The target was an acylphosphatase from Hyphomicrobiales, or possibly one domain of it.

Target sequence: MTQNGNKQTELFRFSGDVNKPDFLHWICHRANRLGLNGWVREDVSAKSIEVLASGPEELLDAMELGCSLGPITVWVEDVERYPHKSDSPVPNGFNILNPVD

Starting nanobody (VHH), numbered sequentially along the chain: QVQLQESGGGLVEAGGSLRLSCLGSGLISSLNAMGWFRQAPGKEREFVASIESSGGNTNYADSVKGRFTISRDNAKNTVYLQMSSLKPEDTAVYYCAGDLRSGGVVWGQGTQVTVSS

The predicted pose of the binder on its target:
């Protein structure tokens, strides 16, 4: 993967009928193929999936485009994307975290 | 290789409508989805809408829900963005994007939409 562009760190929230284990794995697989760092986790009370992703903006756009539709087992109703003010370093690699409520 | 070419941009008064087109050529079968992003002067590029290449599933940014409709004509390898009730804040360069099954993204060159008040 190219390292010529500036990395951005952004938070995504995908809402709808999305709280499925296969969506978490699908997102993680996609992030790893794109070379993005960060994590994905379920937010149970908000009926949403959160993704923190760090990488070139073009690849964050690709993550957003794919996740806006997701795999056949989910129904994504809303897509939100925010710049992320980091309180801590973005982890190296991309992992699934434990759910929050 | 997949190539995307946008058309249909222009100047329109607030409240008006435009239809953007994105013509795909080359290895169209390599796309899982197509979509639209836009970038206003001095702002970050933002997601607008997406559509599956083989299904009817679509999605929209909140700022355009109810006003924009994405659609596809497979016979013409073309994705459309019908924009209605346009506002000055919709002024931007609109980019067509293709989600590659291989895991990347392909971009068109963009088409300018300008909404005057």

All structures and outcomes described here were predicted by computation, and none was measured.

The first step, G103P, replaced a CDR3 glycine that only grazed the target's Arg33 and Leu34. With this change, the binder likely ranked above the starting design, and it became the current lead. Pro103 rested against both helix residues. Proline probably helped by adding nonpolar surface, by restricting a flexible loop, or both.

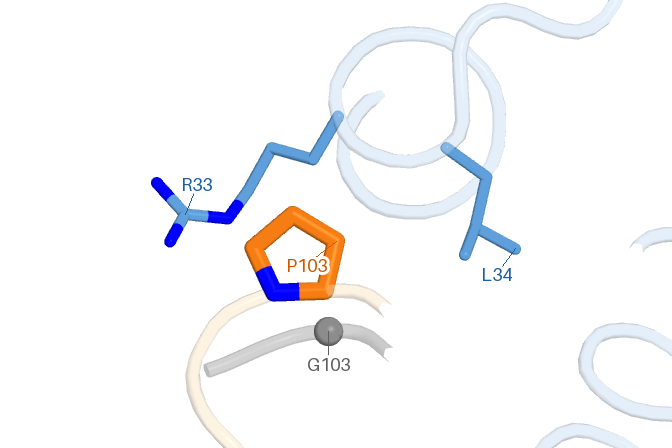
G103P beside the target's Arg33 and Leu34, with the old side chain in gray, the new one in orange and target residues in blue. Each close-up shows one of several predicted models, with close polar atoms joined by dashes; the text counts only contacts that most of the models share.

D99E lengthened the binder's Asp99 in CDR3, which formed a salt bridge with the target's Arg30 and lay against its Leu65. The variant showed a large predicted loss in affinity relative to the current lead. No reliable binding pose emerged. Because the charge was unchanged, the result suggested that the site was sensitive to side-chain length.

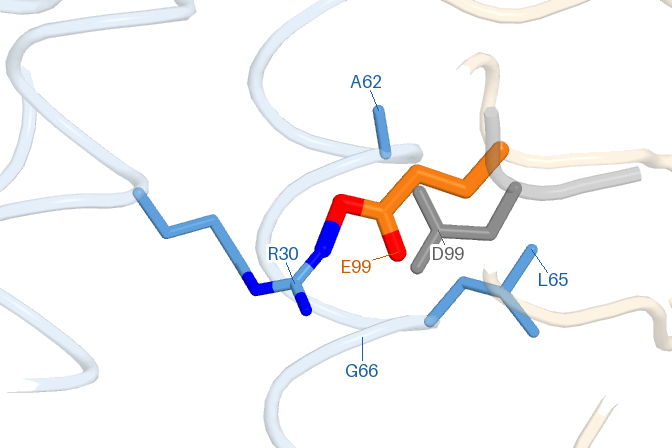
D99E with the target's Arg30, Ala62, Leu65 and Gly66.

N59D altered Asn59 in CDR2, which hydrogen-bonded to the target backbone at Ser68 and Val76 and also leaned on Ser68. Introduced into this binder, the change was a major setback for predicted binding, and the complex could not be modelled with confidence. Aspartate has nearly the shape of asparagine but lacks its amide donor, so it may have presented a negative charge to backbone carbonyls that needed a hydrogen-bond partner.

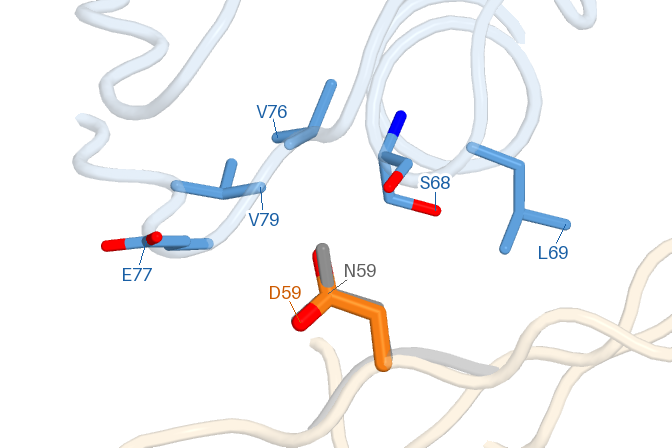
N59D, overlaid on the earlier design's pose, with the target's Ser68, Leu69, Val76, Glu77 and Val79.

The binder was next modified through G104T, at a CDR3 glycine in marginal contact with the target's Leu34 and Ala62. Its computed affinity fell sharply, and its placement on the target became uncertain. The loop may have needed a backbone conformation that glycine adopts easily and a β-branched residue does not.

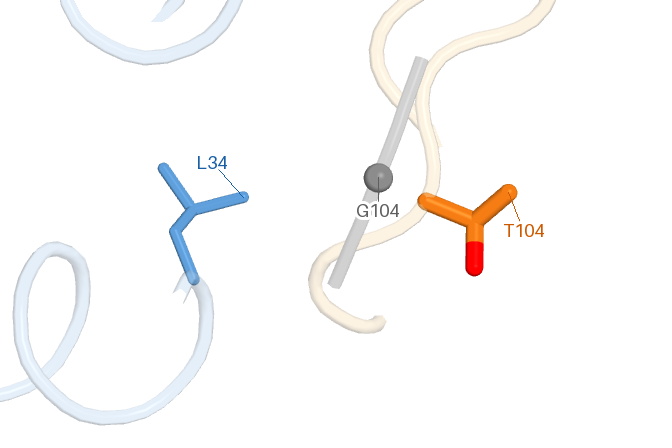
G104T next to the target's Leu34.

D99S put a small, neutral side chain in place of the binder aspartate that paired with the target's Arg30 and touched Leu65. Given this change, the variant was expected to fall far short of the current lead. It had no dependable pose. Serine cannot form a salt bridge, and together with the glutamate result this implied that both charge and reach mattered.

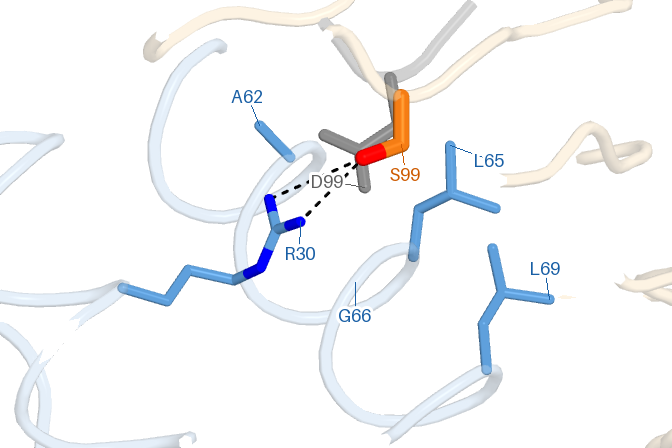
D99S with the target's Arg30, Ala62, Leu65, Gly66 and Leu69.

G98H placed a ring on the binder's Gly98, at the base of CDR3, which had only brushed the target's Leu65. Under this change, predicted affinity went down steeply. No convincing complex was obtained, so the contacts offered no explanation, although histidine may have crowded the nanobody's own loop.

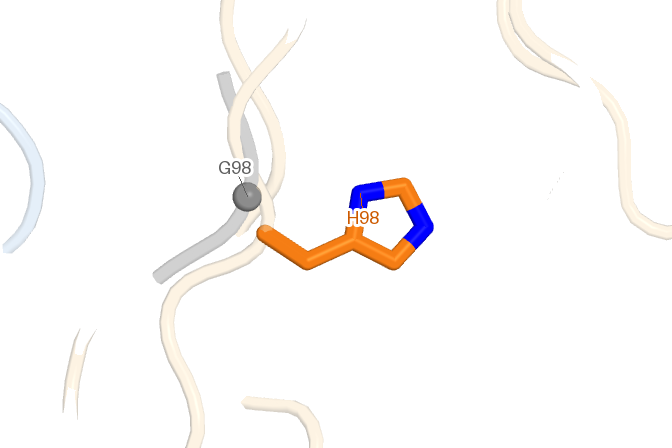
G98H, with no target residue near enough to be drawn.

S102R replaced the CDR3 serine that lay in light contact with the target's Arg33. With arginine there, the binder likely ranked far below the current lead. The prediction did not settle on a binding mode. A long, positive side chain facing another arginine could plausibly have been repelled.

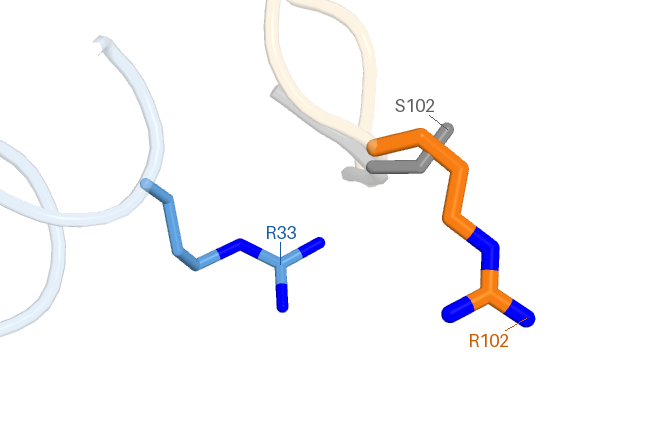
S102R beside the target's Arg33.

S50L changed Ser50 in CDR2, which hydrogen-bonded to the target's Ser68 and sat against Leu69. After the change, the binder showed a large loss in computed affinity and could not be placed reliably. Leucine removed the hydroxyl and probably added more bulk than this close approach to the helix allowed.

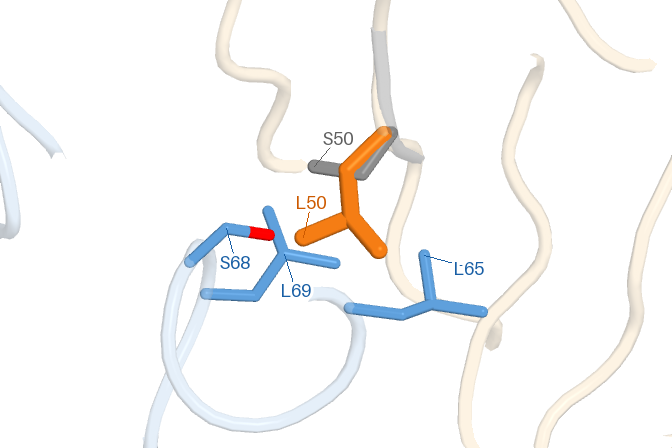
S50L, superimposed on the earlier design's pose, with the target's Leu65, Ser68 and Leu69.

G35M added a long side chain at Gly35 in CDR1, which made only slight contact with the target's Leu65. This was a severe setback for predicted binding, with no trustworthy pose. The absence of a side chain may have been what left room for Leu65.

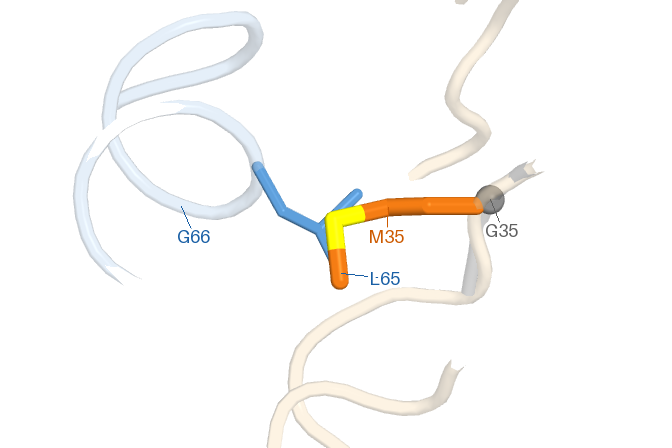
G35M, laid onto the earlier design's pose, with the target's Leu65 and Gly66.

V105L enlarged Val105 in CDR3, which rested on the target's Glu58 and Ala62. Through this change the modelled affinity rose, and the variant, carrying G103P+V105L, became the current lead. Leu105 kept the contact with Ala62 and reached Asp61 and Leu65 in place of Glu58. Its extra length apparently let it cover more of the nonpolar face of that helix.

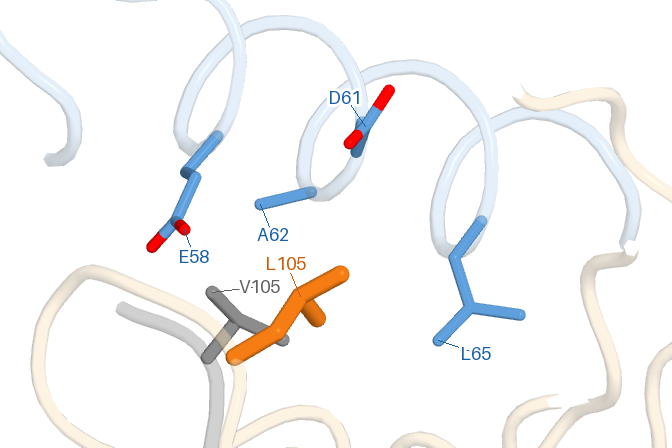
V105L with the target's Glu58, Asp61, Ala62 and Leu65.

P103E exchanged the binder's recently introduced proline, then lying against the target's Leu34, for glutamate. The variant was expected to surpass the current lead by a wide margin and was carried forward. Glu103 made no persistent contact with the target, although the neighboring Ser102 now packed against the target's Arg33. Direct contacts therefore did not readily explain the size of the gain. A negative charge near the target's Arg30 and Arg33 may have been favorable, or the loop may have settled into a better position. Either way, the proline's packing on Leu34 was dispensable.

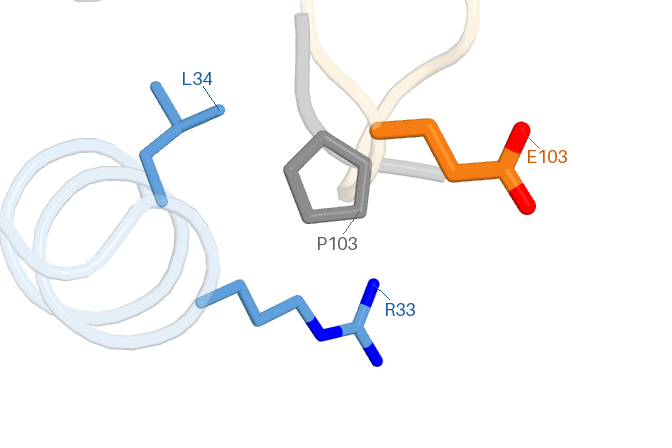
P103E near the target's Arg33 and Leu34.

D99G removed the side chain of the binder's Asp99, which still formed its salt bridge with the target's Arg30. Under this change, computed affinity dropped heavily, and no credible pose remained. Glutamate, serine and glycine had now all fared badly here, consistent with a need for a short carboxylate at this position.

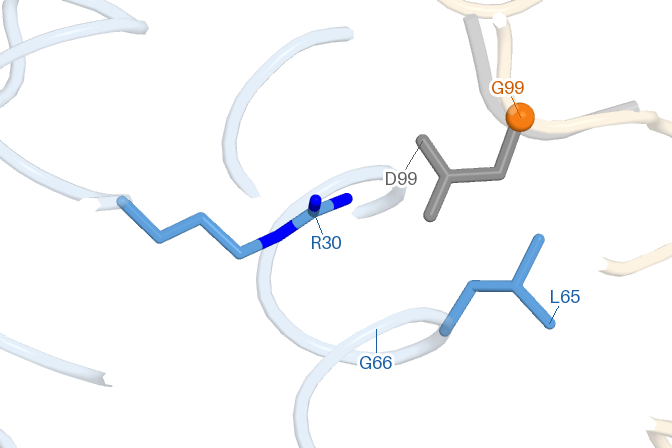
D99G, overlaid on the earlier design's pose, with the target's Arg30, Leu65 and Gly66.

A33L enlarged the binder's Ala33 in CDR1, which scarcely reached the target's Leu69. With this change, the binder likely ranked alongside the current lead, which was retained. Leu33 packed against the target's Leu65 and Leu69, but the binder's Glu52 lost its own contact with Leu69. The new packing may simply have displaced the old.

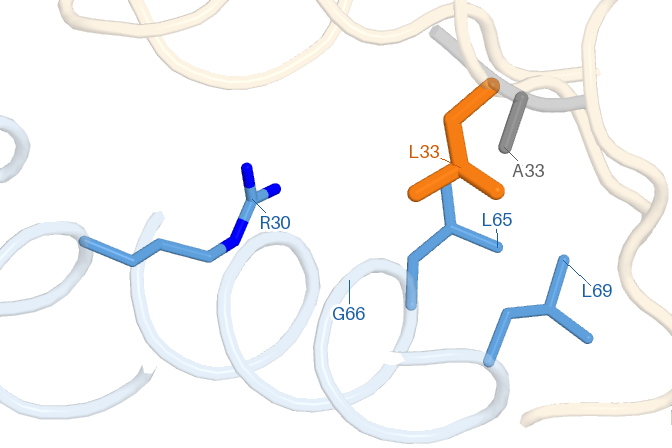
A33L with the target's Arg30, Leu65, Gly66 and Leu69.

N57K replaced Asn57 in CDR2, which in the current lead lay against the target's Trp75. After the change, the binder showed a predicted gain in affinity, and this variant took over as the current lead. Lys57 hydrogen-bonded to the target backbone at Leu69, Gly70, Pro71 and Val74, and it also lay along Leu69. Carbonyls exposed at the end of a helix and in the following loop are good partners for an ammonium group, and lysine probably had the length to reach them.

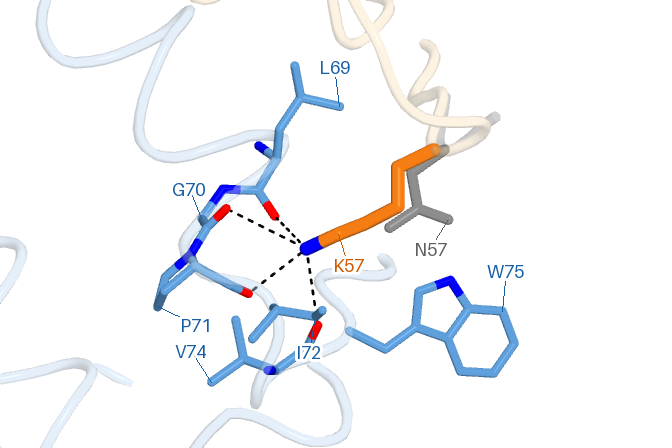
N57K with the target's Leu69, Gly70, Pro71, Ile72, Val74 and Trp75.

S102A removed the hydroxyl of the binder's Ser102, which by then hydrogen-bonded to the target's Arg33. The change was neutral for predicted binding and was not kept. Ala102 touched Arg33 without that bond, suggesting that the bond contributed little.

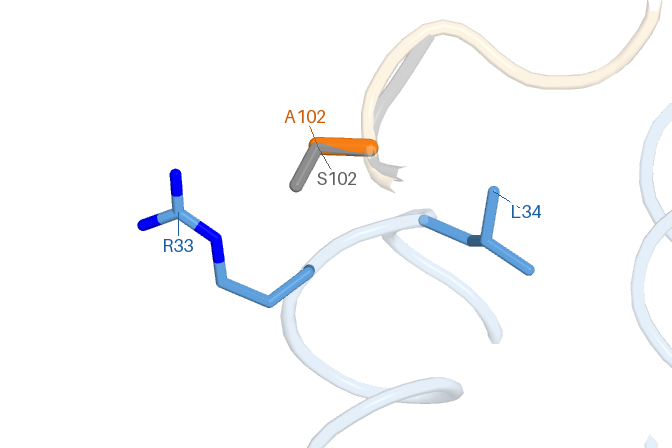
S102A with the target's Arg33 and Leu34.

Through S102T, the same serine, bonded to the target's Arg33, gained a methyl branch. Modelled affinity held steady, and the current lead stayed in place. Thr102 packed against Arg33 rather than hydrogen-bonding to it, and the two kinds of contact appeared to be of similar value.

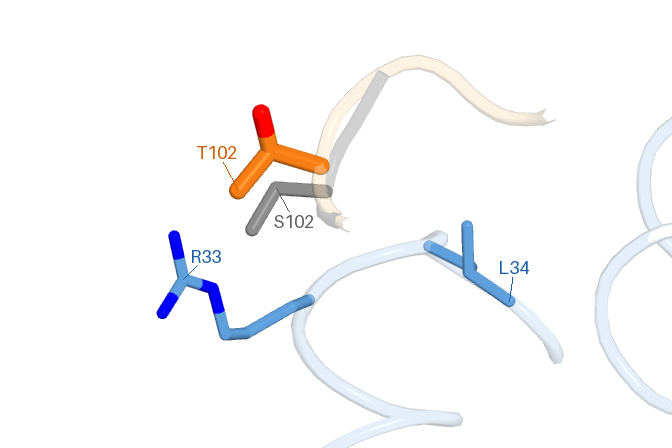
S102T beside the target's Arg33 and Leu34.

S102Q put a longer, neutral amide in place of the serine and its hydrogen bond to the target's Arg33. Given this change, the variant was expected to roughly equal the current lead, so serine was retained. Gln102 also rested on Arg33. The tolerance of alanine, threonine and glutamine pointed to charge, more than size, as the problem with arginine, although arginine had been tested in an earlier design.

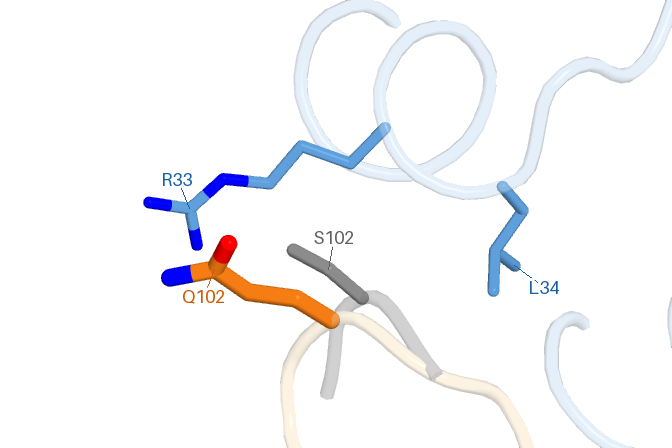
S102Q near the target's Arg33 and Leu34.

S50W introduced an indole at the binder's Ser50, which still bonded to the target's Ser68 and contacted Leu69. Under this change, predicted affinity went down sharply, and no well-defined complex resulted. Like leucine, tryptophan sacrificed the hydroxyl and added bulk, so the two possible causes could not be separated.

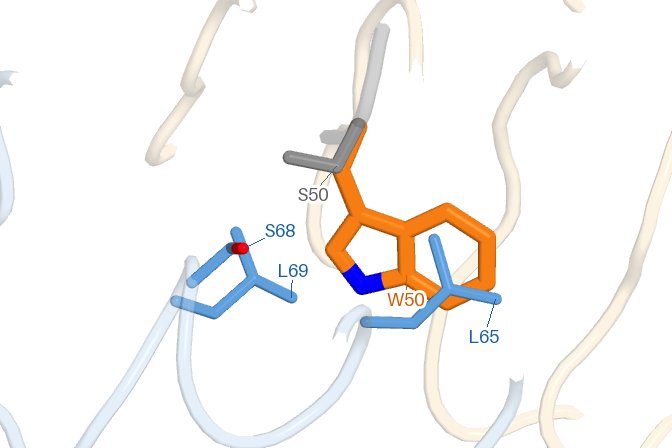
S50W with the target's Leu65, Ser68 and Leu69.

N59D was then tested in the current lead, where the binder's Asn59 still touched the target's Ser68 and hydrogen-bonded to the backbone of Ser68 and Val76. With this change, the binder likely ranked far below the current lead. This time a pose was obtained. Asp59 lay against Ser68 and Val76 without the backbone hydrogen bonds, and the binder's Phe47 gained a contact with the target's Val79. This supported the inference that the amide donor mattered and that similar shape alone was insufficient.

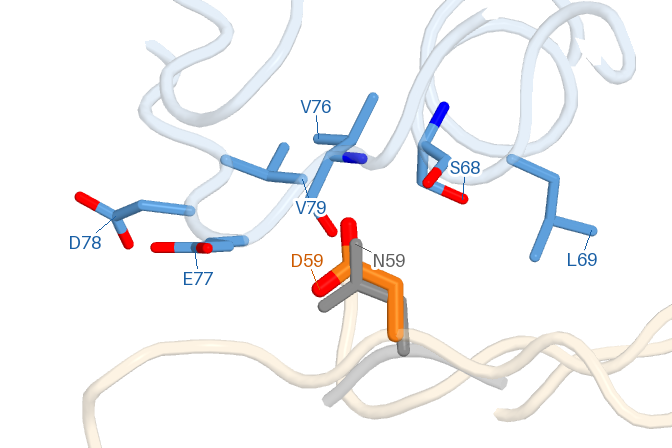
N59D with the target's Ser68, Leu69, Val76, Glu77, Asp78 and Val79.

The best design overall carried N57K+G103E+V105L. It was predicted to bind far better than the starting nanobody, and its interface was modelled with confidence.

Final sequence: QVQLQESGGGLVEAGGSLRLSCLGSGLISSLNAMGWFRQAPGKEREFVASIESSGGKTNYADSVKGRFTISRDNAKNTVYLQMSSLKPEDTAVYYCAGDLRSEGLVWGQGTQVTVSS

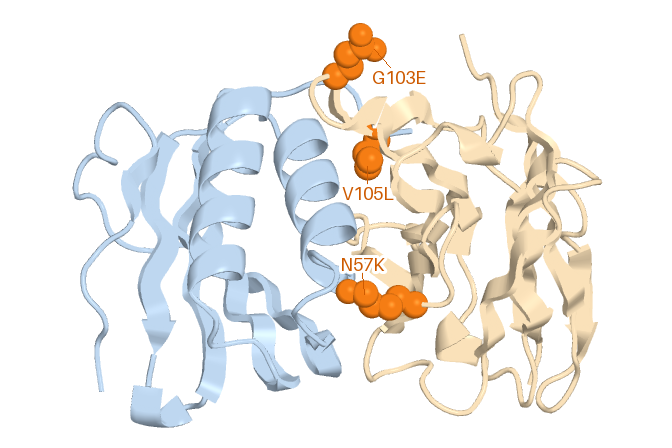
The whole final complex, with the target in pale blue, the binder in pale orange and the side chains that differ from the start as orange spheres.

The predictions favored a binder that covered the target helix from Asp61 to Leu69 with nonpolar side chains and placed specific polar groups around it. Binder residues Phe37, Phe47, Leu105 and Trp107 supplied much of the packing. The framework's Arg45 and Lys65 formed salt bridges with the target's Asp61 and Asp78, though of these residues only position 105 was varied. The favored polar groups on the binder were a short carboxylate at 99 for the target's Arg30, a small hydroxyl at 50 for Ser68, an amide at 59 for the backbone of Ser68 and Val76, and a lysine at 57 for the backbone at the helix end and adjoining loop. Glutamate was preferred at binder position 103 despite having no steady partner, while position 102 accepted several neutral residues.

The predictions disfavored replacing the binder's Asp99, putting an acid at 59 or bulky nonpolar residues at 50, and placing an arginine at 102 opposite the target's Arg33. They also favored keeping the binder's Gly35, Gly98 and Gly104, where sparse contact with the target did not mean that a larger side chain would be tolerated.